Student: What is the starting design, and how does it sit on its target?

Tutor: It is a nanobody against cytochrome c from Alcaligenaceae. The structures are computed, so every effect on binding is a prediction rather than a measurement.

Student: The target sequence is: MKFAFAFAGLSLLVSSAAWANDAQLQRGKELFVSKAVPACAVCHTLKDAGSQGAIGPNLDELKPSADRIMKVLKDGMGAMPSFANSLSQEDMEAVTAYVVKSTGQ

The nanobody, numbered sequentially rather than by an antibody scheme, is: QVQLVETGGGLVQAGGSLRLSCATSGFTSSIIAMGWYRQAPGKERELVASINIGGGTNYADSVKGRFTISRDNAKNTISLEMNSLKPDDTAVYYCNIISRGPRLQQNWGQGTQVTVSS

This is the structural model for those sequences.
């Protein structure tokens, strides 16, 4: 009886964390490749996404921080538009998490 | 007077093929990327394929290996070859052009319906 409670508790925590992280990264990839408008892949190279956009920075080379990505998504920068009116906060966070993970940050 | 005119949509059986074309005219800014987006009823618009001015292409995972985007600069057209079509490919397909400005500018066609029957 005592050992069953410890294993059950640990399993629940791991399962919950894994599901949230996987769902966020999956959404971030979908947004990057196709669901953002314009899609990030049109302008940016990112190997994990299979994208070959060269209009904006190659993200595998730039390796931007999460804070940098969020700021640029919210405000825009140079030719890159703001996504604040087309992506929710949650979606901007999902794209950010995906780019950070994919670039090994 | 920017114009994007899509052609080539229609009804096709699953496993069939279609070729979409987009004729472009009236741009005064440099065109830097072109692409196809699609939207099915009740779903988000999604990029299907894009091609940039340097020739780099991008495809949605769901169409990789089945769809091919190409560009004919002499005719100011972009095309989407769609092979091995599935019912899930049913959507309105929109041509999109991105052009240079202080911020990137987008222009859209009116859309062409693609319907894939099972």
């Amino acid at each position: 009886m005592k050992f069953a409670f410890a294993f059950a508790g640990l399993s629940l925590l791991v399962s919950s964390a894994a599901w949230a992280n996987d769902a966020q990264l999956q959404r971030g990839k979908e947004l990057f490749v196709s669901k953002a408008v314009p899609a990030c892949a049109v302008c940016h190279t990112l190997k994990d996404a299979g994208s070959q956009g060269a209009i904006g920075p190659n993200l595998d080379e730039l390796k931007p921080s999460a804070d940098r990505i969020m700021k640029v998504l919210k405000d825009g920068m140079g030719a890159m538009p703001s996504f604040a009116n087309s992506l929710s906060q949650e979606d901007m966070e999902a794209v950010t998490a995906y780019v950070v993970k994919s670039t090994g940050q | 007077q920017v114009q994007l005119v899509e052609t080539g949509g229609g009804l096709v059986q699953a496993g069939g093929s279609l070729r979409l074309s987009c004729a472009t005219s009236g741009f005064t800014s440099s065109i830097i990327a072109m692409g196809w987006y699609r939207q099915a009823p009740g779903k988000e618009r999604e990029l299907v394929a894009s091609i940039n001015i340097g020739g780099g292409t991008n495809y949605a995972d769901s169409v990789k290996g089945r769809f091919t985007i190409s560009r004919d600069n002499a005719k100011n057209t972009i095309s989407l070859e769609m092979n091995s079509l599935k019912p899930d490919d049913t959507a309105v397909y929109y041509c999109n052009i991105i052009s240079r400005g202080p911020r990137l500018q987008q222009n859209w066609g009116q859309g062409t319906q693609v319907t894939v029957s099972s």

Which parts meet?

Tutor: The binder's framework lies along the target's S34 to V42 stretch, with binder E44 forming a salt bridge to target R27. CDR2 reaches target A41, S51 and Q52, while CDR3 meets P38 and the loop from G76 to M80.

Student: For the first round, would N52->S, P102->W and R103->T hurt binding?

Tutor: Yes, they're predicted to hurt badly. In CDR3, W102 reaches target I55 and A79, but T103 loses arginine's hydrogen bond to the M80 backbone. In CDR2, S52 loses the bond to target Q52. Binder L104 and Q106 also lose contacts, so blame is hard to assign.

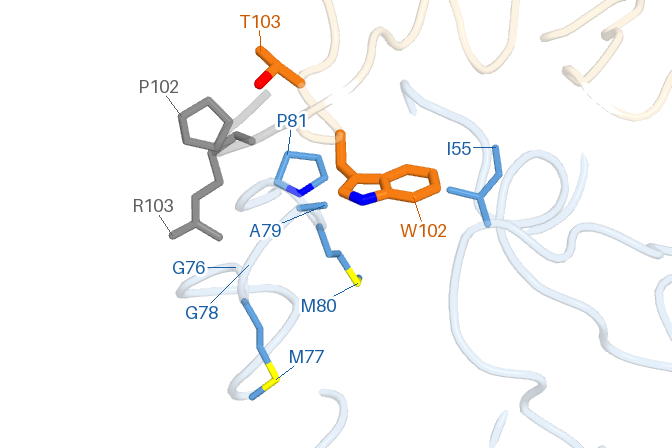
R103->T and P102->W near target I55, A79 and M80, with old side chains gray, new ones orange and the target blue. Throughout, dashed lines are the polar contacts of just the one model drawn; the text follows the consensus of the predictions, so the two can differ.

Student: Is R103->N alone a gain or a loss?

Tutor: Seemingly a wash, in the model. Asparagine gives up target G76 and M80 and only grazes G78, which suggests that arginine's contacts are dispensable at this stage.

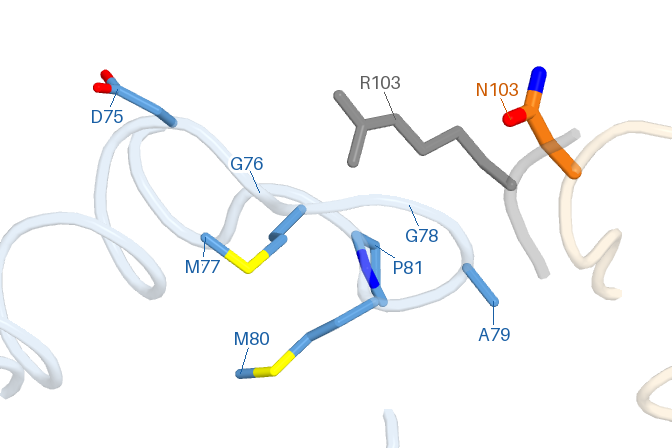
R103->N beside the target's D75 to P81 loop.

Student: Would L104->I count as affinity-maturing?

Tutor: Yes, predicted affinity rises. This CDR3 residue keeps its backbone hydrogen bond and side-chain contact with target A79, and now also meets P81. Branching nearer the backbone may suit that nonpolar patch. This becomes the template, the design that further substitutions build on.

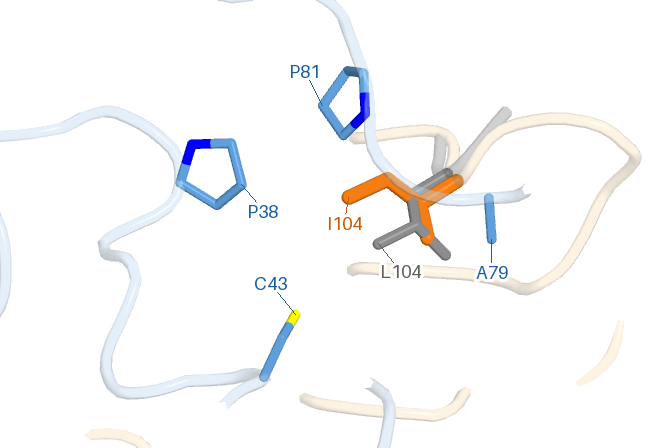
L104->I near target A79 and P81.

Student: Are N58->F and S99->L likely to be harmful?

Tutor: No, they're predicted to be beneficial, and both join the template. F58 trades hydrogen bonds to the target's A41 and Q52 backbone for broad contact with V33, A41, G50 and S51. Small residues plausibly leave room for a flat ring. Position 99 stays off the target, but nearby P102 gains a backbone bond to target A79 and R103 settles against M80 and P81, so either substitution could contribute.

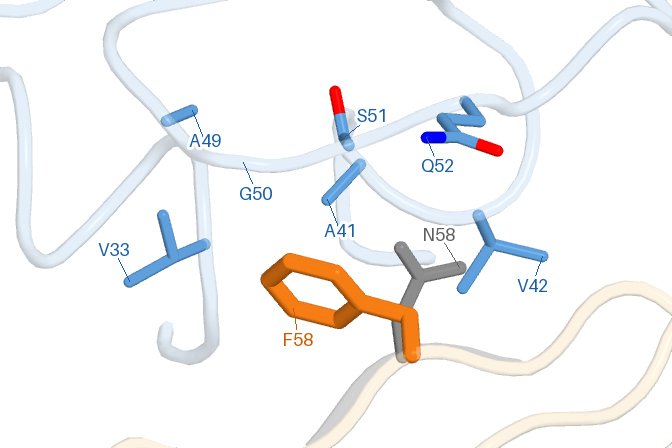
N58->F among target V33, A41, G50 and S51.

Student: In what direction would I32->F, N52->D and F58->D move binding?

Tutor: Sharply downward, by prediction. F32 in CDR1 meets target I55 as isoleucine does, and position 52, now out of contact in the template, only skims the surface as aspartate. D58 bonds to the target's Q52 backbone but abandons V33, A41 and G50. Swapping nonpolar coverage for charge may be the cost.

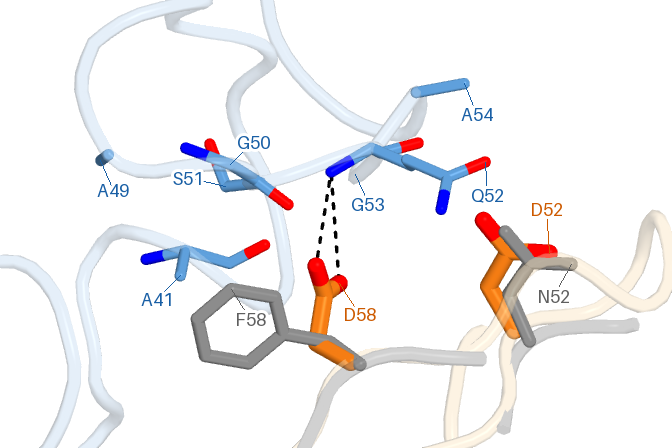
F58->D and N52->D near target A41, S51 and Q52.

Student: Does binding get worse or better with N52->G, F58->I and G101->K?

Tutor: Much worse, the model suggests. Of the ring's partners, I58 keeps only target A41, so being hydrophobic may not suffice. Neither G52 nor K101 holds the target, and P102 loses its bond to A79.

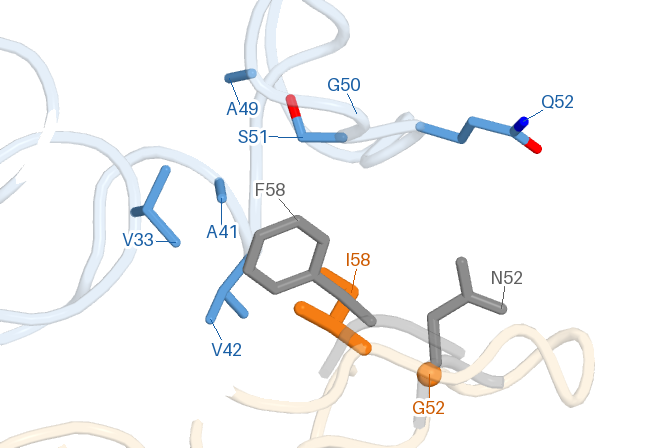
F58->I and N52->G near target V33, A41 and S51.

Student: Would the binder's S50->Y hurt?

Tutor: Yes, it's predicted to hurt. This CDR2 serine just brushes target V42, whereas tyrosine lies against A41 and V42 and bonds to the A41 and G53 backbone. The richer contacts don't explain the loss.

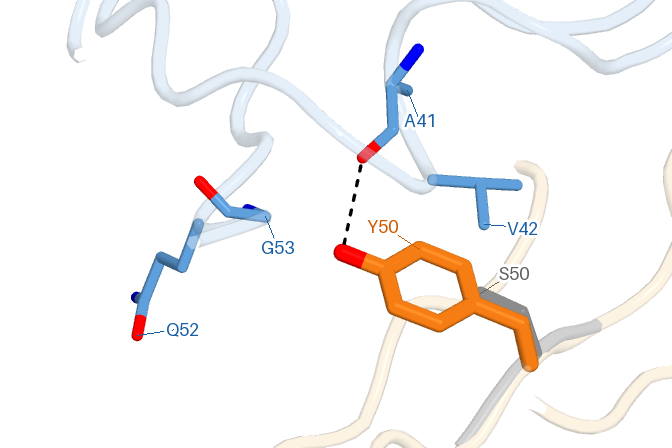
S50->Y near target A41, V42 and G53.

Student: Are G101->N and R103->L a gain or a loss?

Tutor: A predicted loss. The template's R103 bonds to the target's G78 and M80 backbone, which a leucine side chain cannot do. Both new residues sit out of contact, and binder P102 and I104 lose their bonds to A79, suggesting that CDR3 loosens.

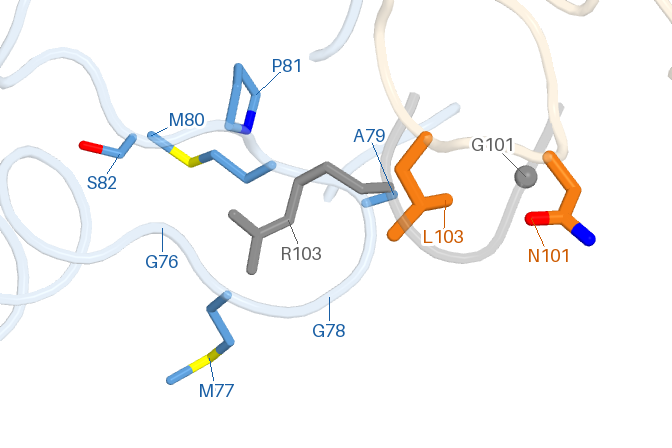
R103->L and G101->N beside target G78 to P81.

Student: Would R103->W, I104->M and Q106->I mature affinity?

Tutor: No, they're expected to erode it. W103 merely grazes target G78, and M104 keeps touching A79 and P81 but lacks the backbone bond. I106 retains P38 and drops V37. Making CDR3 greasier apparently cannot replace its hydrogen bonds.

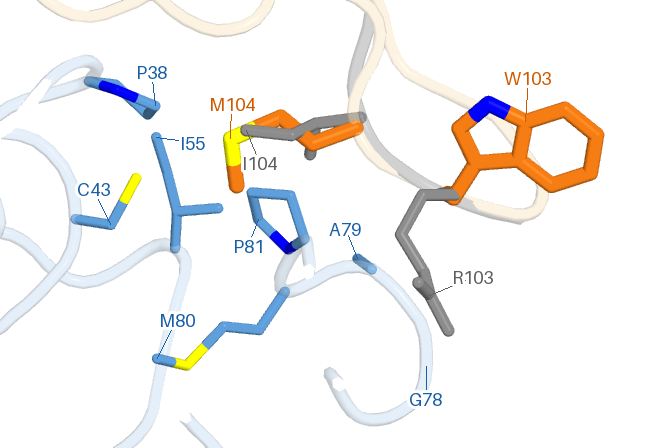
R103->W and I104->M near target G78, A79 and P81.

Student: Are N52->T, G56->R and I98->L likely to be harmful?

Tutor: No, the prediction is a benefit, and all three enter the template. In CDR2, T52 and R56 turn idle positions into contacts with target I55 and A54. In CDR3, L98 rests on P38, which isoleucine only brushes. R103 adds a bond to the target's D75 backbone, although contact with P81 is lost. The closer fit may explain the gain, but no one substitution can claim it.

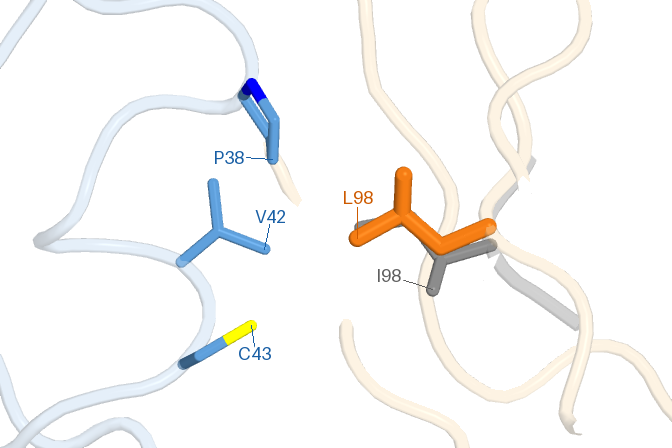
I98->L near target P38, V42 and C43.

Student: Which way would G101->F and P102->H move binding?

Tutor: It's predicted to stay about level. F101 makes no lasting contact, and H102 skims target G78 and A79 as proline does. The added bulk seems to find little to hold.

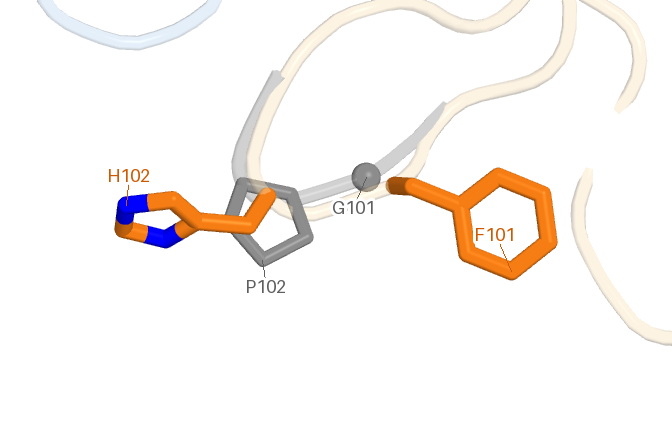
P102->H and G101->F, with no target residue near enough to draw.

Student: Worse or better with L98->F and Q106->Y?

Tutor: Far worse, in the prediction. F98 adds target V42 to P38. Y106 still covers V37 and P38 but loses glutamine's bond to the V37 backbone, and R103 lets go of D75. Two rings may crowd the space around P38.

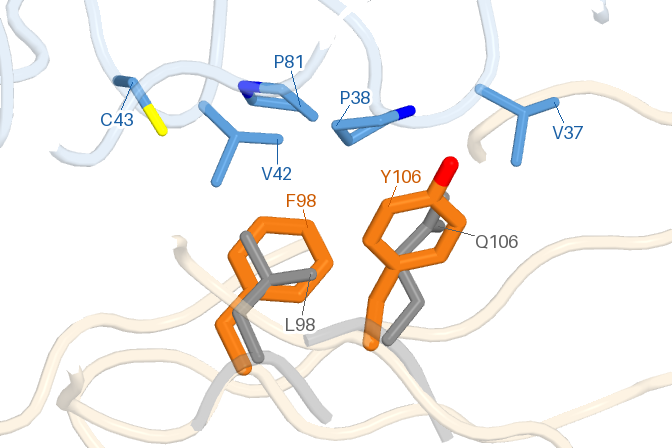
Q106->Y and L98->F around target V37, P38 and V42.

Student: Would R103->N together with I104->K hurt?

Tutor: Yes, heavily, by prediction. N103 loses all of arginine's bonds, and K104 leaves target A79 for P81. Binder L47, F58 and Q106 shed contacts too. Since N103 is tolerated in round two, a charge on this nonpolar patch is the suspect, though the template has since changed.

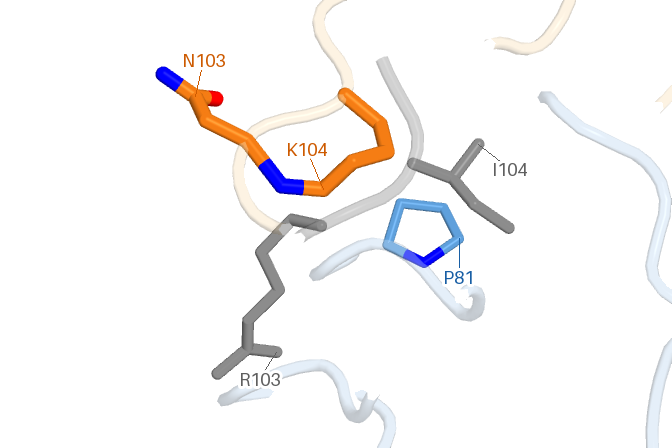
R103->N and I104->K near target P81, with the old binder laid onto the new pose.

Student: Is R103->K a gain or a loss?

Tutor: Seemingly neither, as modeled. Lysine drops target D75 and G76, but keeps the G78 and M80 bonds and lies along G78 and A79. It too is long and can donate hydrogen bonds to backbone carbonyls.

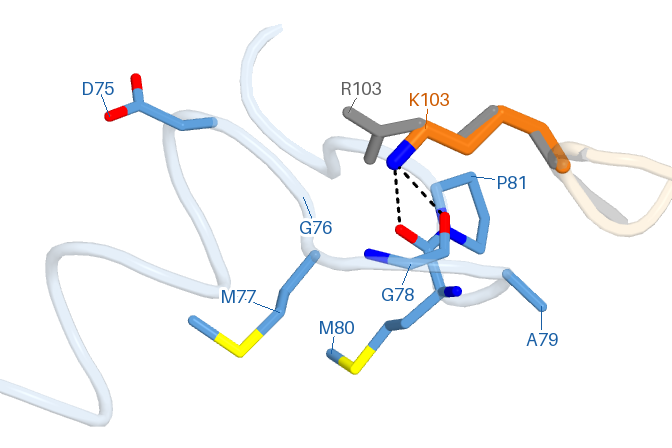
R103->K beside target D75, G78 and M80.

Student: Would I104->A and Q106->N be affinity-maturing?

Tutor: No, predicted affinity falls steeply. A104 touches target A79 and P81 but loses the backbone bond, while N106 keeps its V37 bond and misses P38. Binder L47 and F58 lose contacts as well, so the shorter side chains may let the whole binder shift.

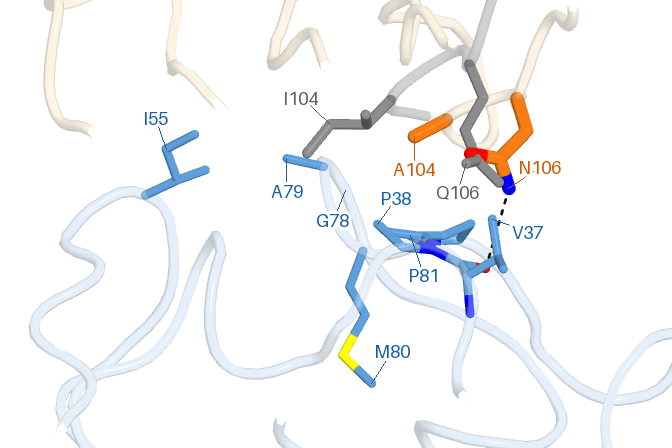
I104->A and Q106->N near target V37, P38 and A79.

Student: Are R56->H, F58->L and I104->T likely to be harmful?

Tutor: Yes, they're predicted to be harmful. H56 meets target Q52 instead of A54. L58 touches A41 and V42 but gives up V33, G50 and S51. T104 keeps the backbone bond to A79 and adds a side-chain bond, but loses the snug nonpolar contact. That extra bond apparently cannot offset the lost coverage.

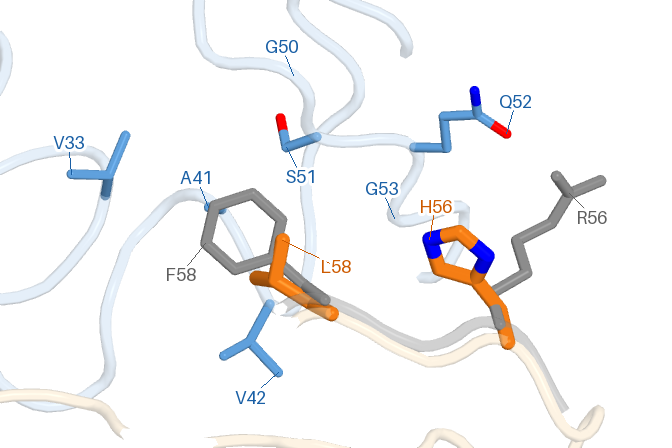
F58->L and R56->H near target V33, A41 and Q52.

Student: In what direction would R103->S, I104->A and Q106->N move binding?

Tutor: Far downward, the model says. S103 only brushes target G78, with none of arginine's bonds. A104 again lacks the A79 bond, and N106 again misses P38. That pair already fares badly in round fifteen, so serine need not be the cause.

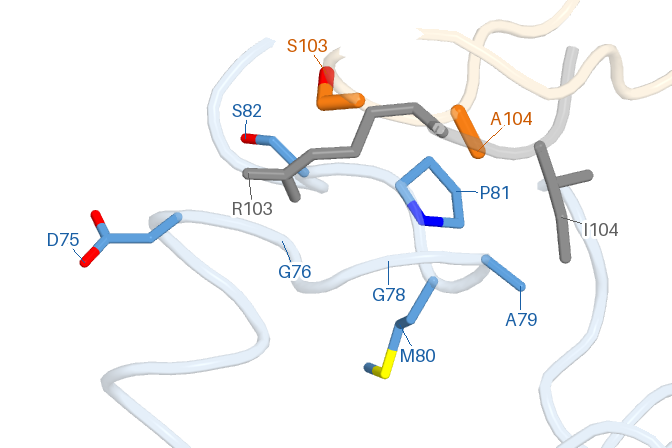
R103->S and I104->A beside target G78, A79 and P81.

Student: Which design is best overall?

Tutor: The template from round ten, carrying N52->T, G56->R, N58->F, I98->L, S99->L and L104->I. It is predicted to bind far better than the start, with a confidently modeled interface.

Its sequence is: QVQLVETGGGLVQAGGSLRLSCATSGFTSSIIAMGWYRQAPGKERELVASITIGGRTFYADSVKGRFTISRDNAKNTISLEMNSLKPDDTAVYYCNILLRGPRIQQNWGQGTQVTVSS

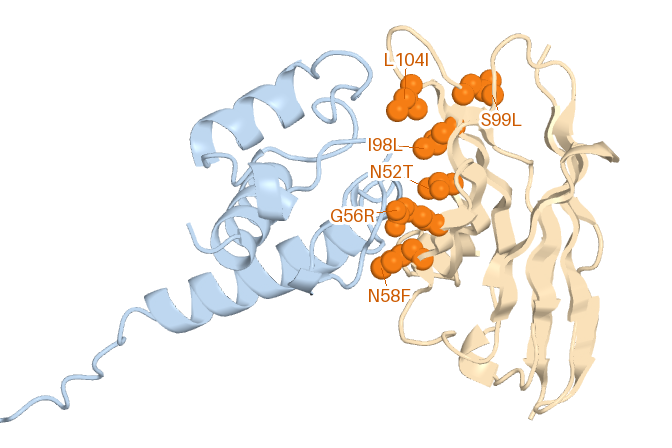
The final complex, target pale blue and binder pale orange, with side chains that differ from the start as orange spheres.

Student: So what does this target want from a binder?

Tutor: The predictions favor close nonpolar contact combined with hydrogen bonds to the target's backbone. The binder's framework supplies a base, never varied here: Y37 and L47 bond to target A39 and S34, E44 pairs with R27, and W108 covers V37.

In CDR2, they favor an aromatic ring at 58 over target V33, A41, G50 and S51, and a small serine at 50. In CDR3, they favor isoleucine at 104 against target A79, and glutamine at 106, long enough to cover P38 while bonding to V37. Arginine or lysine at 103 can bond to the G78 and M80 backbone, though asparagine is tolerated early on. T52, R56 and L98 help as a group.

They disfavor tyrosine at 50 and, judging from combined substitutions, aspartate or aliphatic residues at 58, small or charged residues at 104, paired rings at 98 and 106, and changes that break CDR3's backbone bond between 104 and target A79.